The starting design was a helical minibinder of 73 residues that lay against a YybH family protein from Phenylobacterium sp., touching it with its second and third helices and a short C-terminal loop.

Target sequence: MRSEIEATLAKWVEAYGRQDPAALAALYTPDALFFGGSGGLYRGQDGARAYFSAMPTRVKPSMVFRDVTLMPLGEDAVNVAMIGAAGAEGADPRDIRFSQTHVRTPDGWRIASHHGSVG

Starting binder sequence: SKEFKKAVKKMSKEEQEELMEIYADLIEEVQEQVEEAEKSGADPKVTEALKRLLKKLQNQYLDILLIKQGPDN

In silico complex, binder last:
């Protein structure tokens, strides 16, 4: 479980740094619930893709997760909390608090619920 | 600053994108000025002022980025 969740998070970080909304969206379930911060709810892979598609082409963003904490809900679901150090070249990083639910699907683990907020 | 973030949050997504392009241009230009100041041995006070400006621009750029990716305005 832990290694599979960490692999999913590593894919998330890699896709985020490449500014690849399609790769990020593929890590979510088709009907995922997605909050990026205070504001509206994004839904599904299309919602996640729309959220991440706002990235400017000249920015090289980064995310480094720390304090990754798992709370299993059974064999096929886990709540995950972590701090993400959000960066861009030269800037002082900003901490983002993440809360996610990961679920086992036939295609592997996917994010079913996501909330990330500055703070 | 909180005032800066409030101003950015009031902008449309299109305006935020345009602002980010302006900041990327400014960062590039100030980076070149810092490099030239260091290479030429400019007055240390001038070099430090340029570095402070560069850091401020970079921090503001990250703040705009995170607001643009974050909640709808």
């Amino acid at each position: 479980m832990r290694s599979e969740i960490e692999a999913t998070l590593a894919k998330w970080v890699e896709a985020y740094g490449r500014q690849d909304p399609a790769a990020l969206a593929a890590l979510y379930t088709p009907d995922a619930l997605f909050f990026g911060g205070s504001g509206g709810l994004y839904r599904g892979q299309d919602g996640a893709r729309a959220y991440f598609s706002a990235m400017p082409t000249r920015v090289k963003p980064s995310m480094v997760f720390r304090d990754v904490t798992l709370m299993p809900l059974g064999e096929d679901a886990v709540n995950v909390a972590m701090i993400g150090a959000a960066g861009a070249e030269g800037a002082d990083p900003r901490d983002i608090r993440f809360s996610q639910t990961h679920v086992r699907t036939p295609d592997g683990w996917r994010i079913a619920s996501h909330h990330g907020s500055v703070g | 600053s909180k005032e800066f973030k409030k101003a950015v949050k009031k902008m449309s997504k299109e305006e935020q994108e345009e602002l980010m392009e302006i900041y990327a241009d400014l960062i590039e230009e100030v980076q070149e000025q810092v490099e030239e100041a260091e290479k030429s041995g400019a007055d240390p006070k001038v070099t430090e002022a340029l570095k402070r400006l560069l850091k401020k621009l970079q921090n503001q750029y990250l703040d705009i980025l995170l607001i643009k990716q974050g909640p709808d305005n």

Every structure and every effect on binding described here was computed, not measured in an experiment.

On binder helix 2, Ala24, Asp25 and Glu28 gathered around the target's Arg58. Helix 3 ran past the target's loop from Gly90 to Asp92, crossed its Arg94 and ended near its Tyr51 and Ala54. This design was the first incumbent, the best so far against which a mutant was judged.

The substitution Q58V, in helix 3, came out behind in the prediction. Gln58 had rested against the target's Gly90 and Ala91, and the mutant could not be placed reliably. Valine is shorter and less suited to a helix, and either property may have mattered.

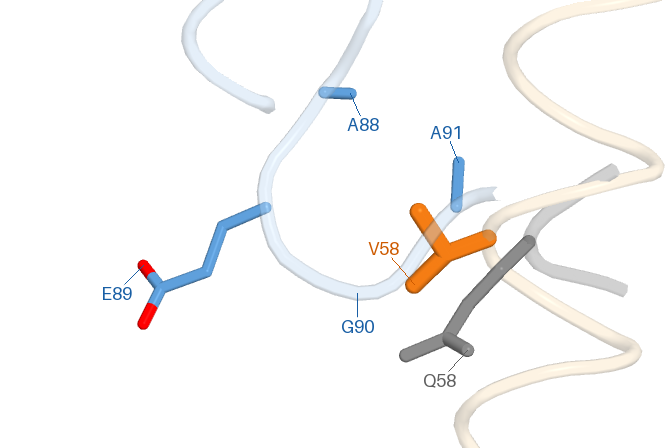
Q58V beside target Gly90 and Ala91, with the old side chain gray, the new one orange and target residues blue. Dashes in these pictures mark polar contacts in a single prediction; the description keeps to bonds found in a majority of the models.

A mutant combining A24I in helix 2 with G70S in the terminal loop also came out behind. Ile24 reached target Val59 as well as Arg58, and Ser70 hydrogen-bonded to target Gly37 and Tyr51, where glycine had made little contact. Binder Pro71, however, left target Ser38. The contacts, mostly gains, do not readily explain the result.

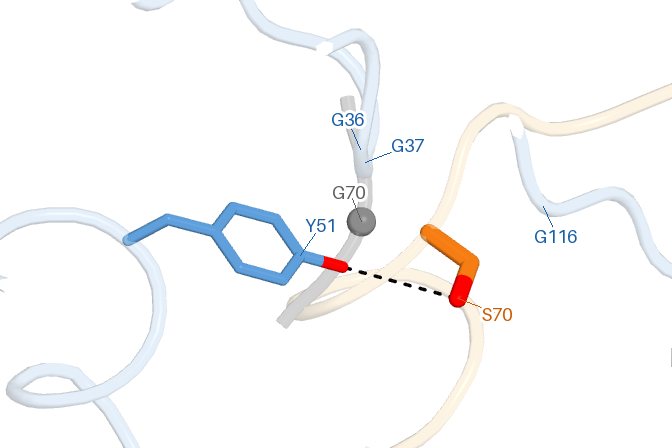
G70S among target Gly36, Gly37, Tyr51 and Gly116.

Together, D25H and D63E fell behind the incumbent. The two aspartates, on helices 2 and 3, had formed salt bridges with target Arg58 and Arg94 respectively, and no dependable pose emerged without them. Histidine gives up the negative charge and glutamate moves it outward, so either could have disturbed a bridge.

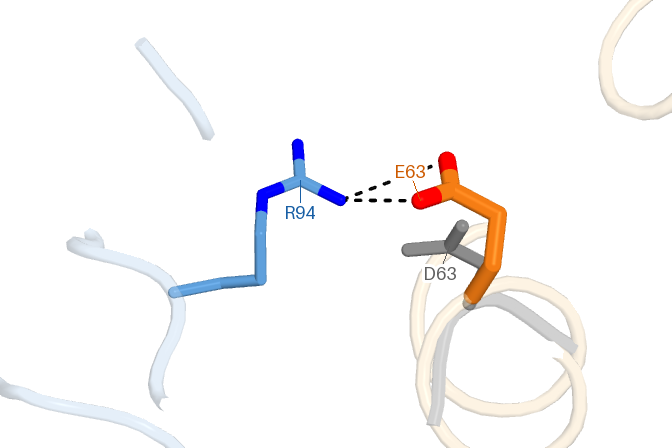
D63E beside target Arg94.

E21D, in helix 2, came out about level in the prediction. Glu21 had only grazed target Arg58, whereas Asp21 hydrogen-bonded to it through the binder backbone. Shortening this peripheral side chain while keeping its charge seemed to matter little, and the change was not kept.

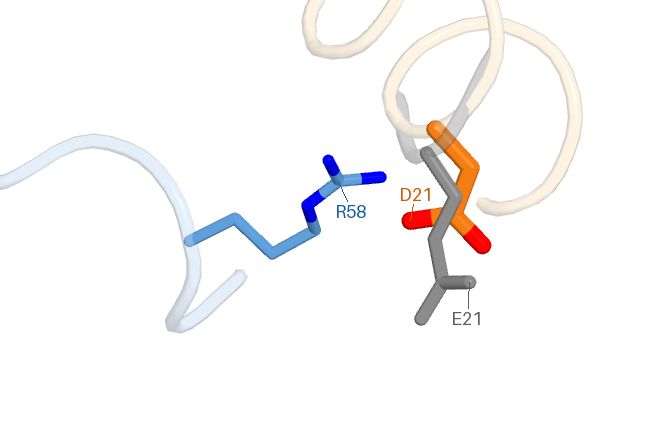
E21D beside target Arg58.

The prediction put K55L behind. From helix 3, Lys55 had made a salt bridge with target Asp92 and a hydrogen bond to the backbone of target Gly90. A leucine side chain can make neither, which may be why the mutant's placement was uncertain.

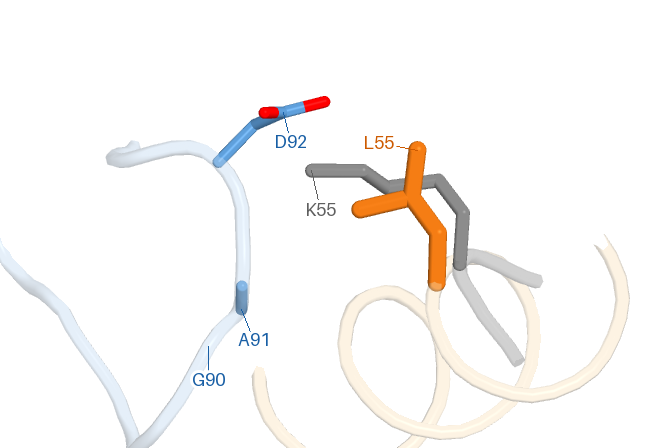
K55L near target Gly90, Ala91 and Asp92.

Q69W with P71Q finished roughly even with the incumbent, which stayed. At the end of helix 3, Gln69 had contacted target Tyr16 and Tyr51; tryptophan hydrogen-bonded to Tyr51 and lay against target Ile96 and Val118. Gln71 found no steady partner in place of proline's contact with target Ser38. Other contacts shifted too, and gains may have offset losses.

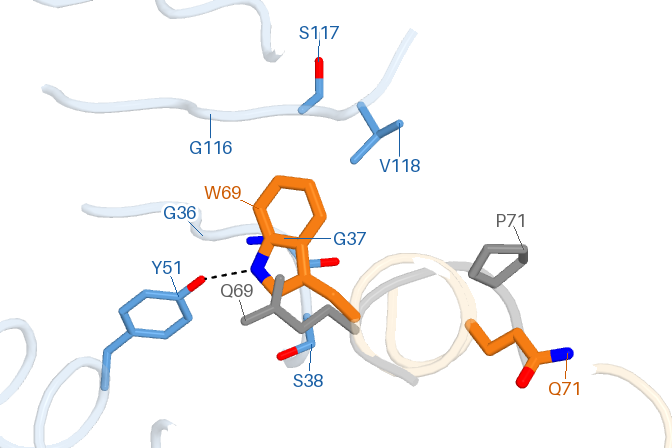
Q69W and P71Q near target Ser38, Tyr51 and Val118, with the old binder laid onto the new pose.

The mutant carrying L66N and D72A came out behind. Leu66, in helix 3, had leaned on target Ala86 and Arg94, while Asp72 in the loop scarcely met the target. No convincing pose remained. Putting a polar group in leucine's place is the likelier cause, though the substitutions were not separated.

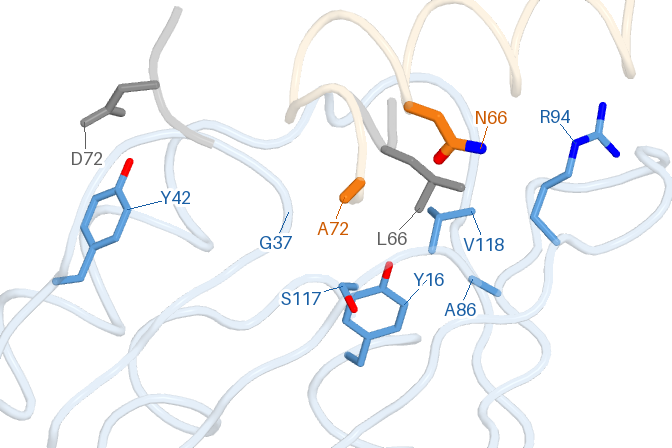
L66N and D72A with target Tyr42, Ala86, Arg94 and Val118.

L62I, in helix 3, left the prediction essentially unchanged. Isoleucine retained leucine's contacts with target Gly87, Ala91 and Arg94 and added Ala86 and Ala88. The patch apparently accepted either hydrophobic shape without rewarding the wider contact, and leucine stayed.

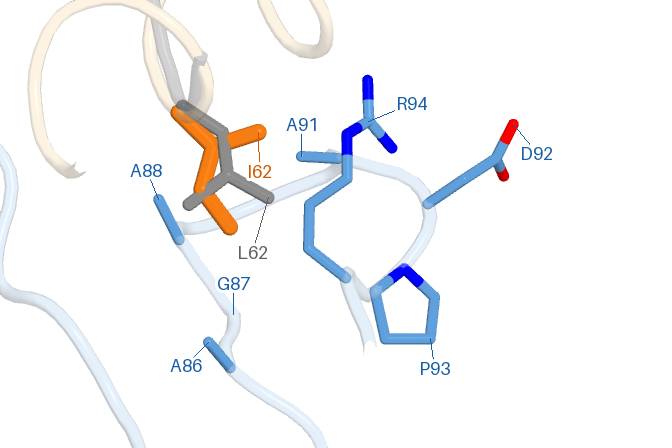
L62I against target Ala86, Gly87, Ala88, Ala91 and Arg94.

With D25V, the design came out behind. Valine could not replace the salt bridge to target Arg58, and the binder had no well-defined position. Both mutants that removed this charge had now lost ground, suggesting that the arginine needed an acidic partner here.

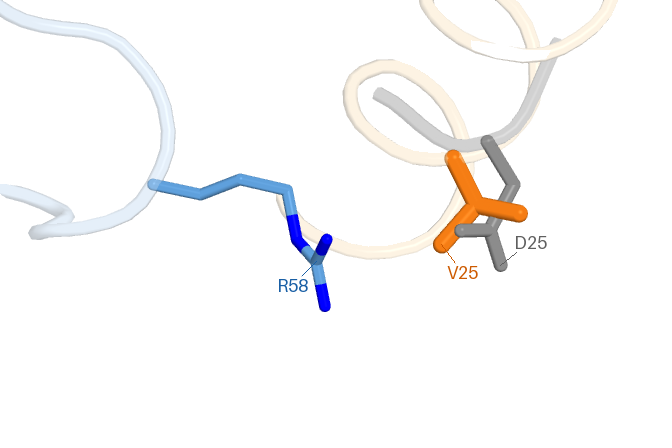
D25V beside target Arg58.

Pairing L62I with G70S put the mutant behind in the prediction. Its pose was too uncertain for contacts to be read. Because L62I alone had been neutral, suspicion falls on the serine or the combination; the loop may have needed glycine's backbone freedom.

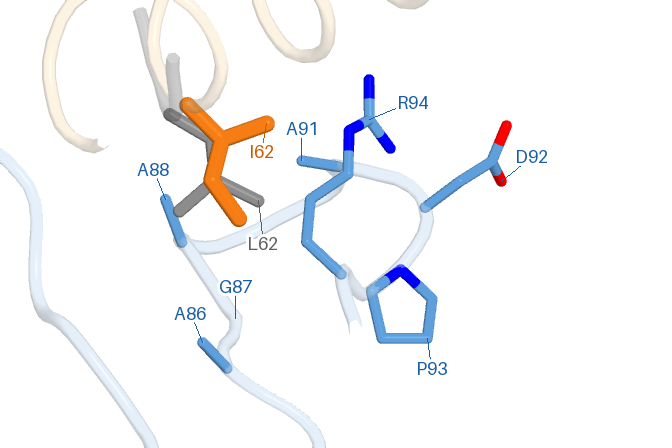
L62I with target Gly87, Ala91 and Arg94.

K55D came out far behind. A negative charge now stood where lysine had paired with target Asp92 and bonded to the backbone of target Gly90, and no reliable pose was found. Leucine had merely removed those interactions, whereas aspartate probably added repulsion, which would explain the larger loss.

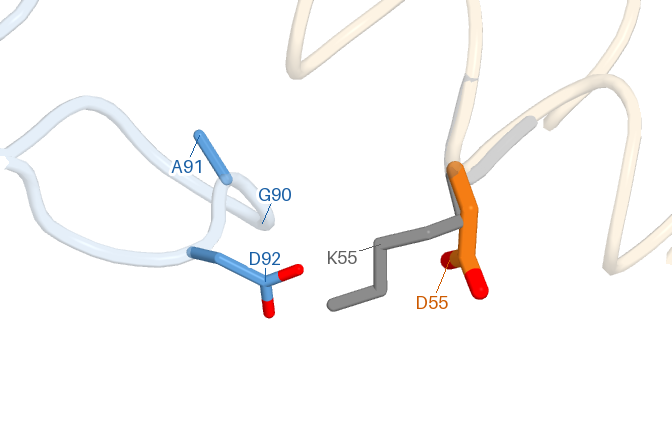
K55D near target Gly90, Ala91 and Asp92, with the mutant laid onto the earlier design's pose.

L65F and K68Y, both in helix 3, together came out ahead in the prediction. Leu65 had hardly reached target Met55, Pro56 and Pro61, but the larger phenylalanine settled against them. Tyr68 traded lysine's contacts with target Ala54 for contact with Pro56 and a backbone hydrogen bond to target Ser38. The rings plausibly covered this nonpolar surface better, though neither can take the credit alone. This mutant became the incumbent.

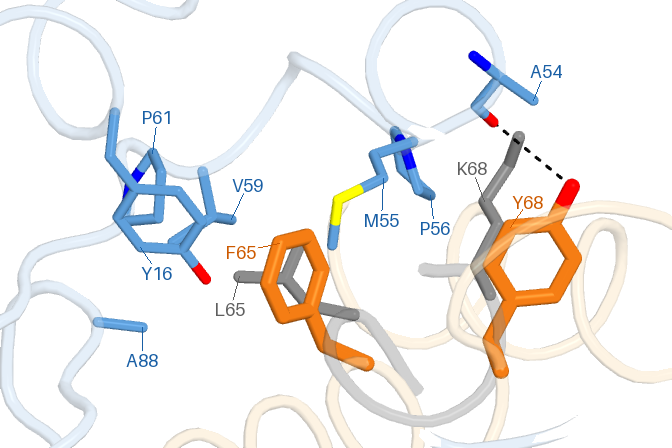
L65F and K68Y around target Ala54, Met55, Pro56 and Pro61.

Added to that design, D72L came out ahead. Asp72 had lacked a steady partner, while leucine rested on target Val118, probably giving the terminal loop a hydrophobic foothold. Hydrogen bonds also rearranged: target Ser38 lost those with binder Lys13 and Tyr68 and paired backbone to backbone with binder Gly70. The substitution was carried forward.

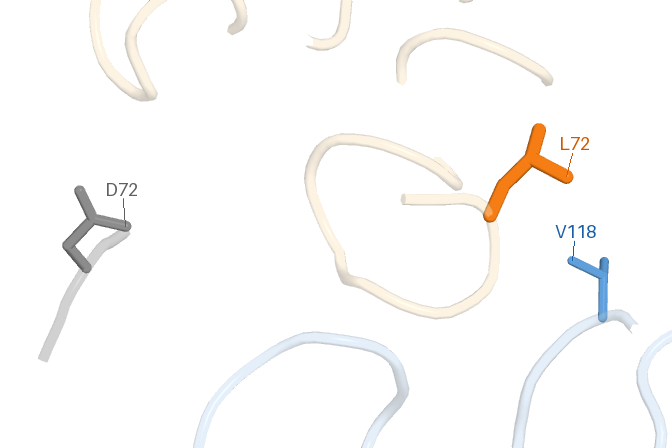
D72L beside target Val118, with the old binder laid onto the new pose.

P71L, in the same loop, came out behind the new incumbent. By now Pro71 lay against target Ile96 and shared a backbone hydrogen bond with target Val118. Leucine preserved both and also reached target Gly116, although binder Gln69 lost its bond to the backbone of target Tyr51. Proline's rigidity may have been worth more than the added contact.

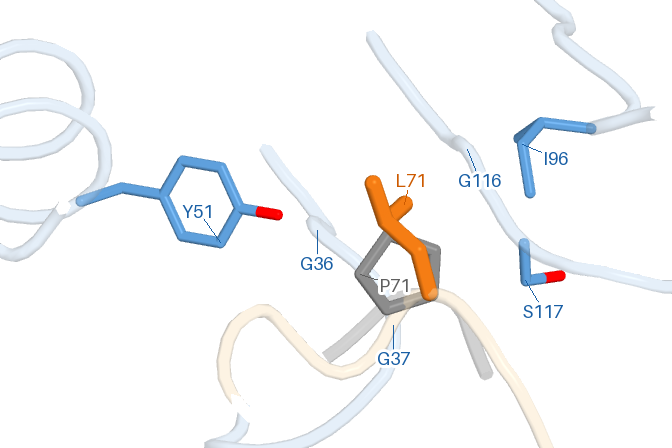
P71L near target Tyr51, Ile96 and Gly116.

The prediction placed Q69M ahead. Methionine gave up glutamine's side-chain hydrogen bond to target Tyr51 but kept the one from its own backbone, and it nestled against Tyr51 as well as target Met55. A flexible nonpolar chain seemed to suit these neighbors better than an amide, and Met69 joined the incumbent.

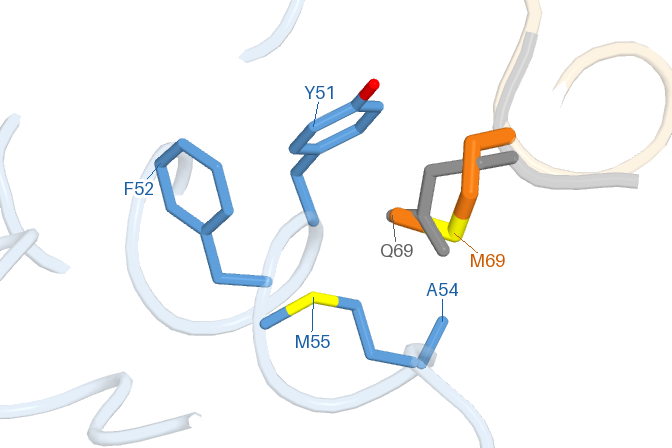
Q69M among target Tyr51, Phe52, Ala54 and Met55.

D25E combined with Y68W came out far behind. Glu25 still bridged to target Arg58, while Trp68 touched target Ala54 and Met55 where tyrosine had touched Ala54 and Pro56. Binder Phe65, Met69 and Gly70 lost contacts with target Val59, Met55 and Ser38 respectively. The bulky indole may have displaced its neighbors, but a cost from the longer acid cannot be excluded.

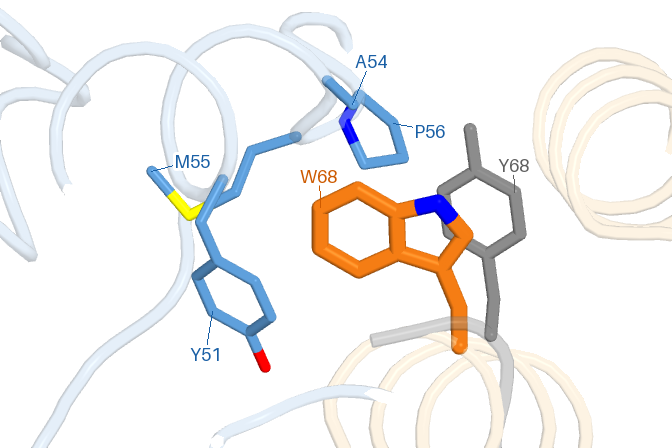
Y68W near target Tyr51, Ala54, Met55 and Pro56.

F65V fell behind in the prediction. Phenylalanine had spanned target Met55, Pro56, Val59 and Pro61, of which valine reached only Pro56. This single substitution supported the idea that the patch needed a large side chain at position 65.

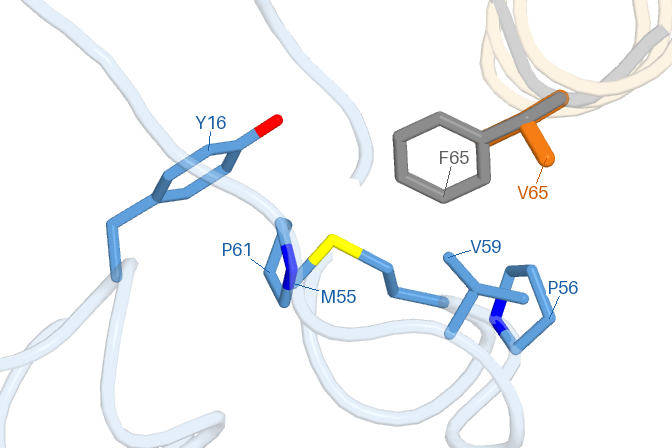
F65V against target Met55, Pro56, Val59 and Pro61.

The helix 2 mutant M20W came out behind. Tryptophan kept methionine's contact with target Pro56 and extended to target Val59, so the contacts alone do not account for the loss.

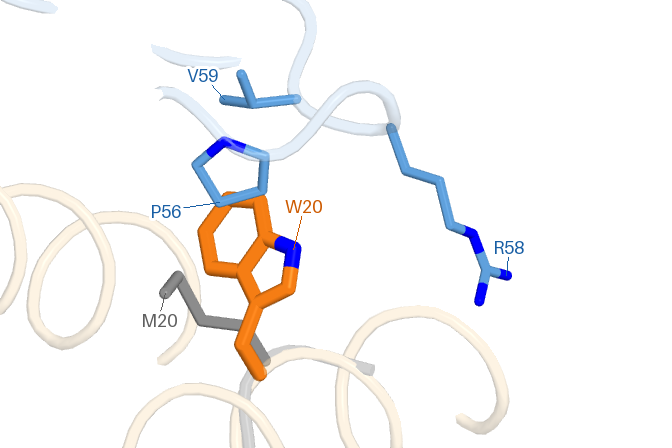
M20W near target Pro56, Arg58 and Val59.

The best design overall carried L65F, K68Y, Q69M and D72L. It came out far ahead of the starting design in the prediction, with a confidently modelled interface.

Final binder sequence: SKEFKKAVKKMSKEEQEELMEIYADLIEEVQEQVEEAEKSGADPKVTEALKRLLKKLQNQYLDIFLIYMGPLN

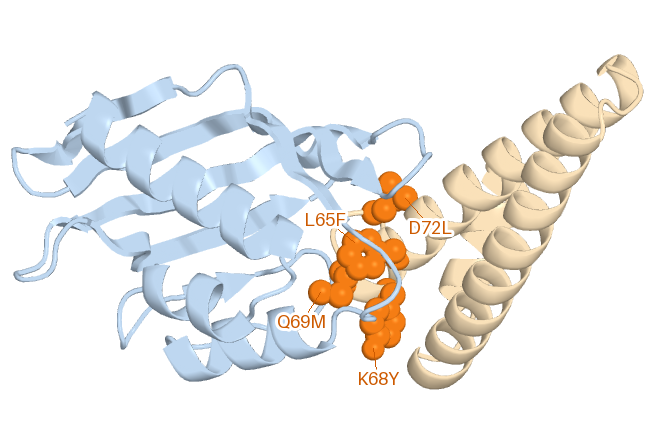
The whole final complex, with the target pale blue, the binder pale orange and side chains that differ from the start as orange spheres.

For this target, the predictions favored a binder that combined matched charges with a well-fitted nonpolar surface. The clearest charge preferences were lysine at binder position 55, facing target Asp92, and an acid at 25, facing target Arg58. Binder Asp63 opposite target Arg94 and Leu66 opposite target Ala86 also seemed worth keeping, although each was changed only in a double mutant. Between them and Lys55, position 58 preferred glutamine to valine, and position 62 accepted leucine or isoleucine.

The predicted gains lay at the end of helix 3 and in the loop beyond it: aromatic residues at 65 and 68 around target Pro56, methionine at 69 against target Tyr51 and Met55, and leucine at 72 on target Val118, with binder Gly70 and Pro71 left in place. The predictions argued against removing or reversing the key charges, shrinking position 65, and adding bulk simply to touch more of the target, as with tryptophan at 20 and possibly at 68.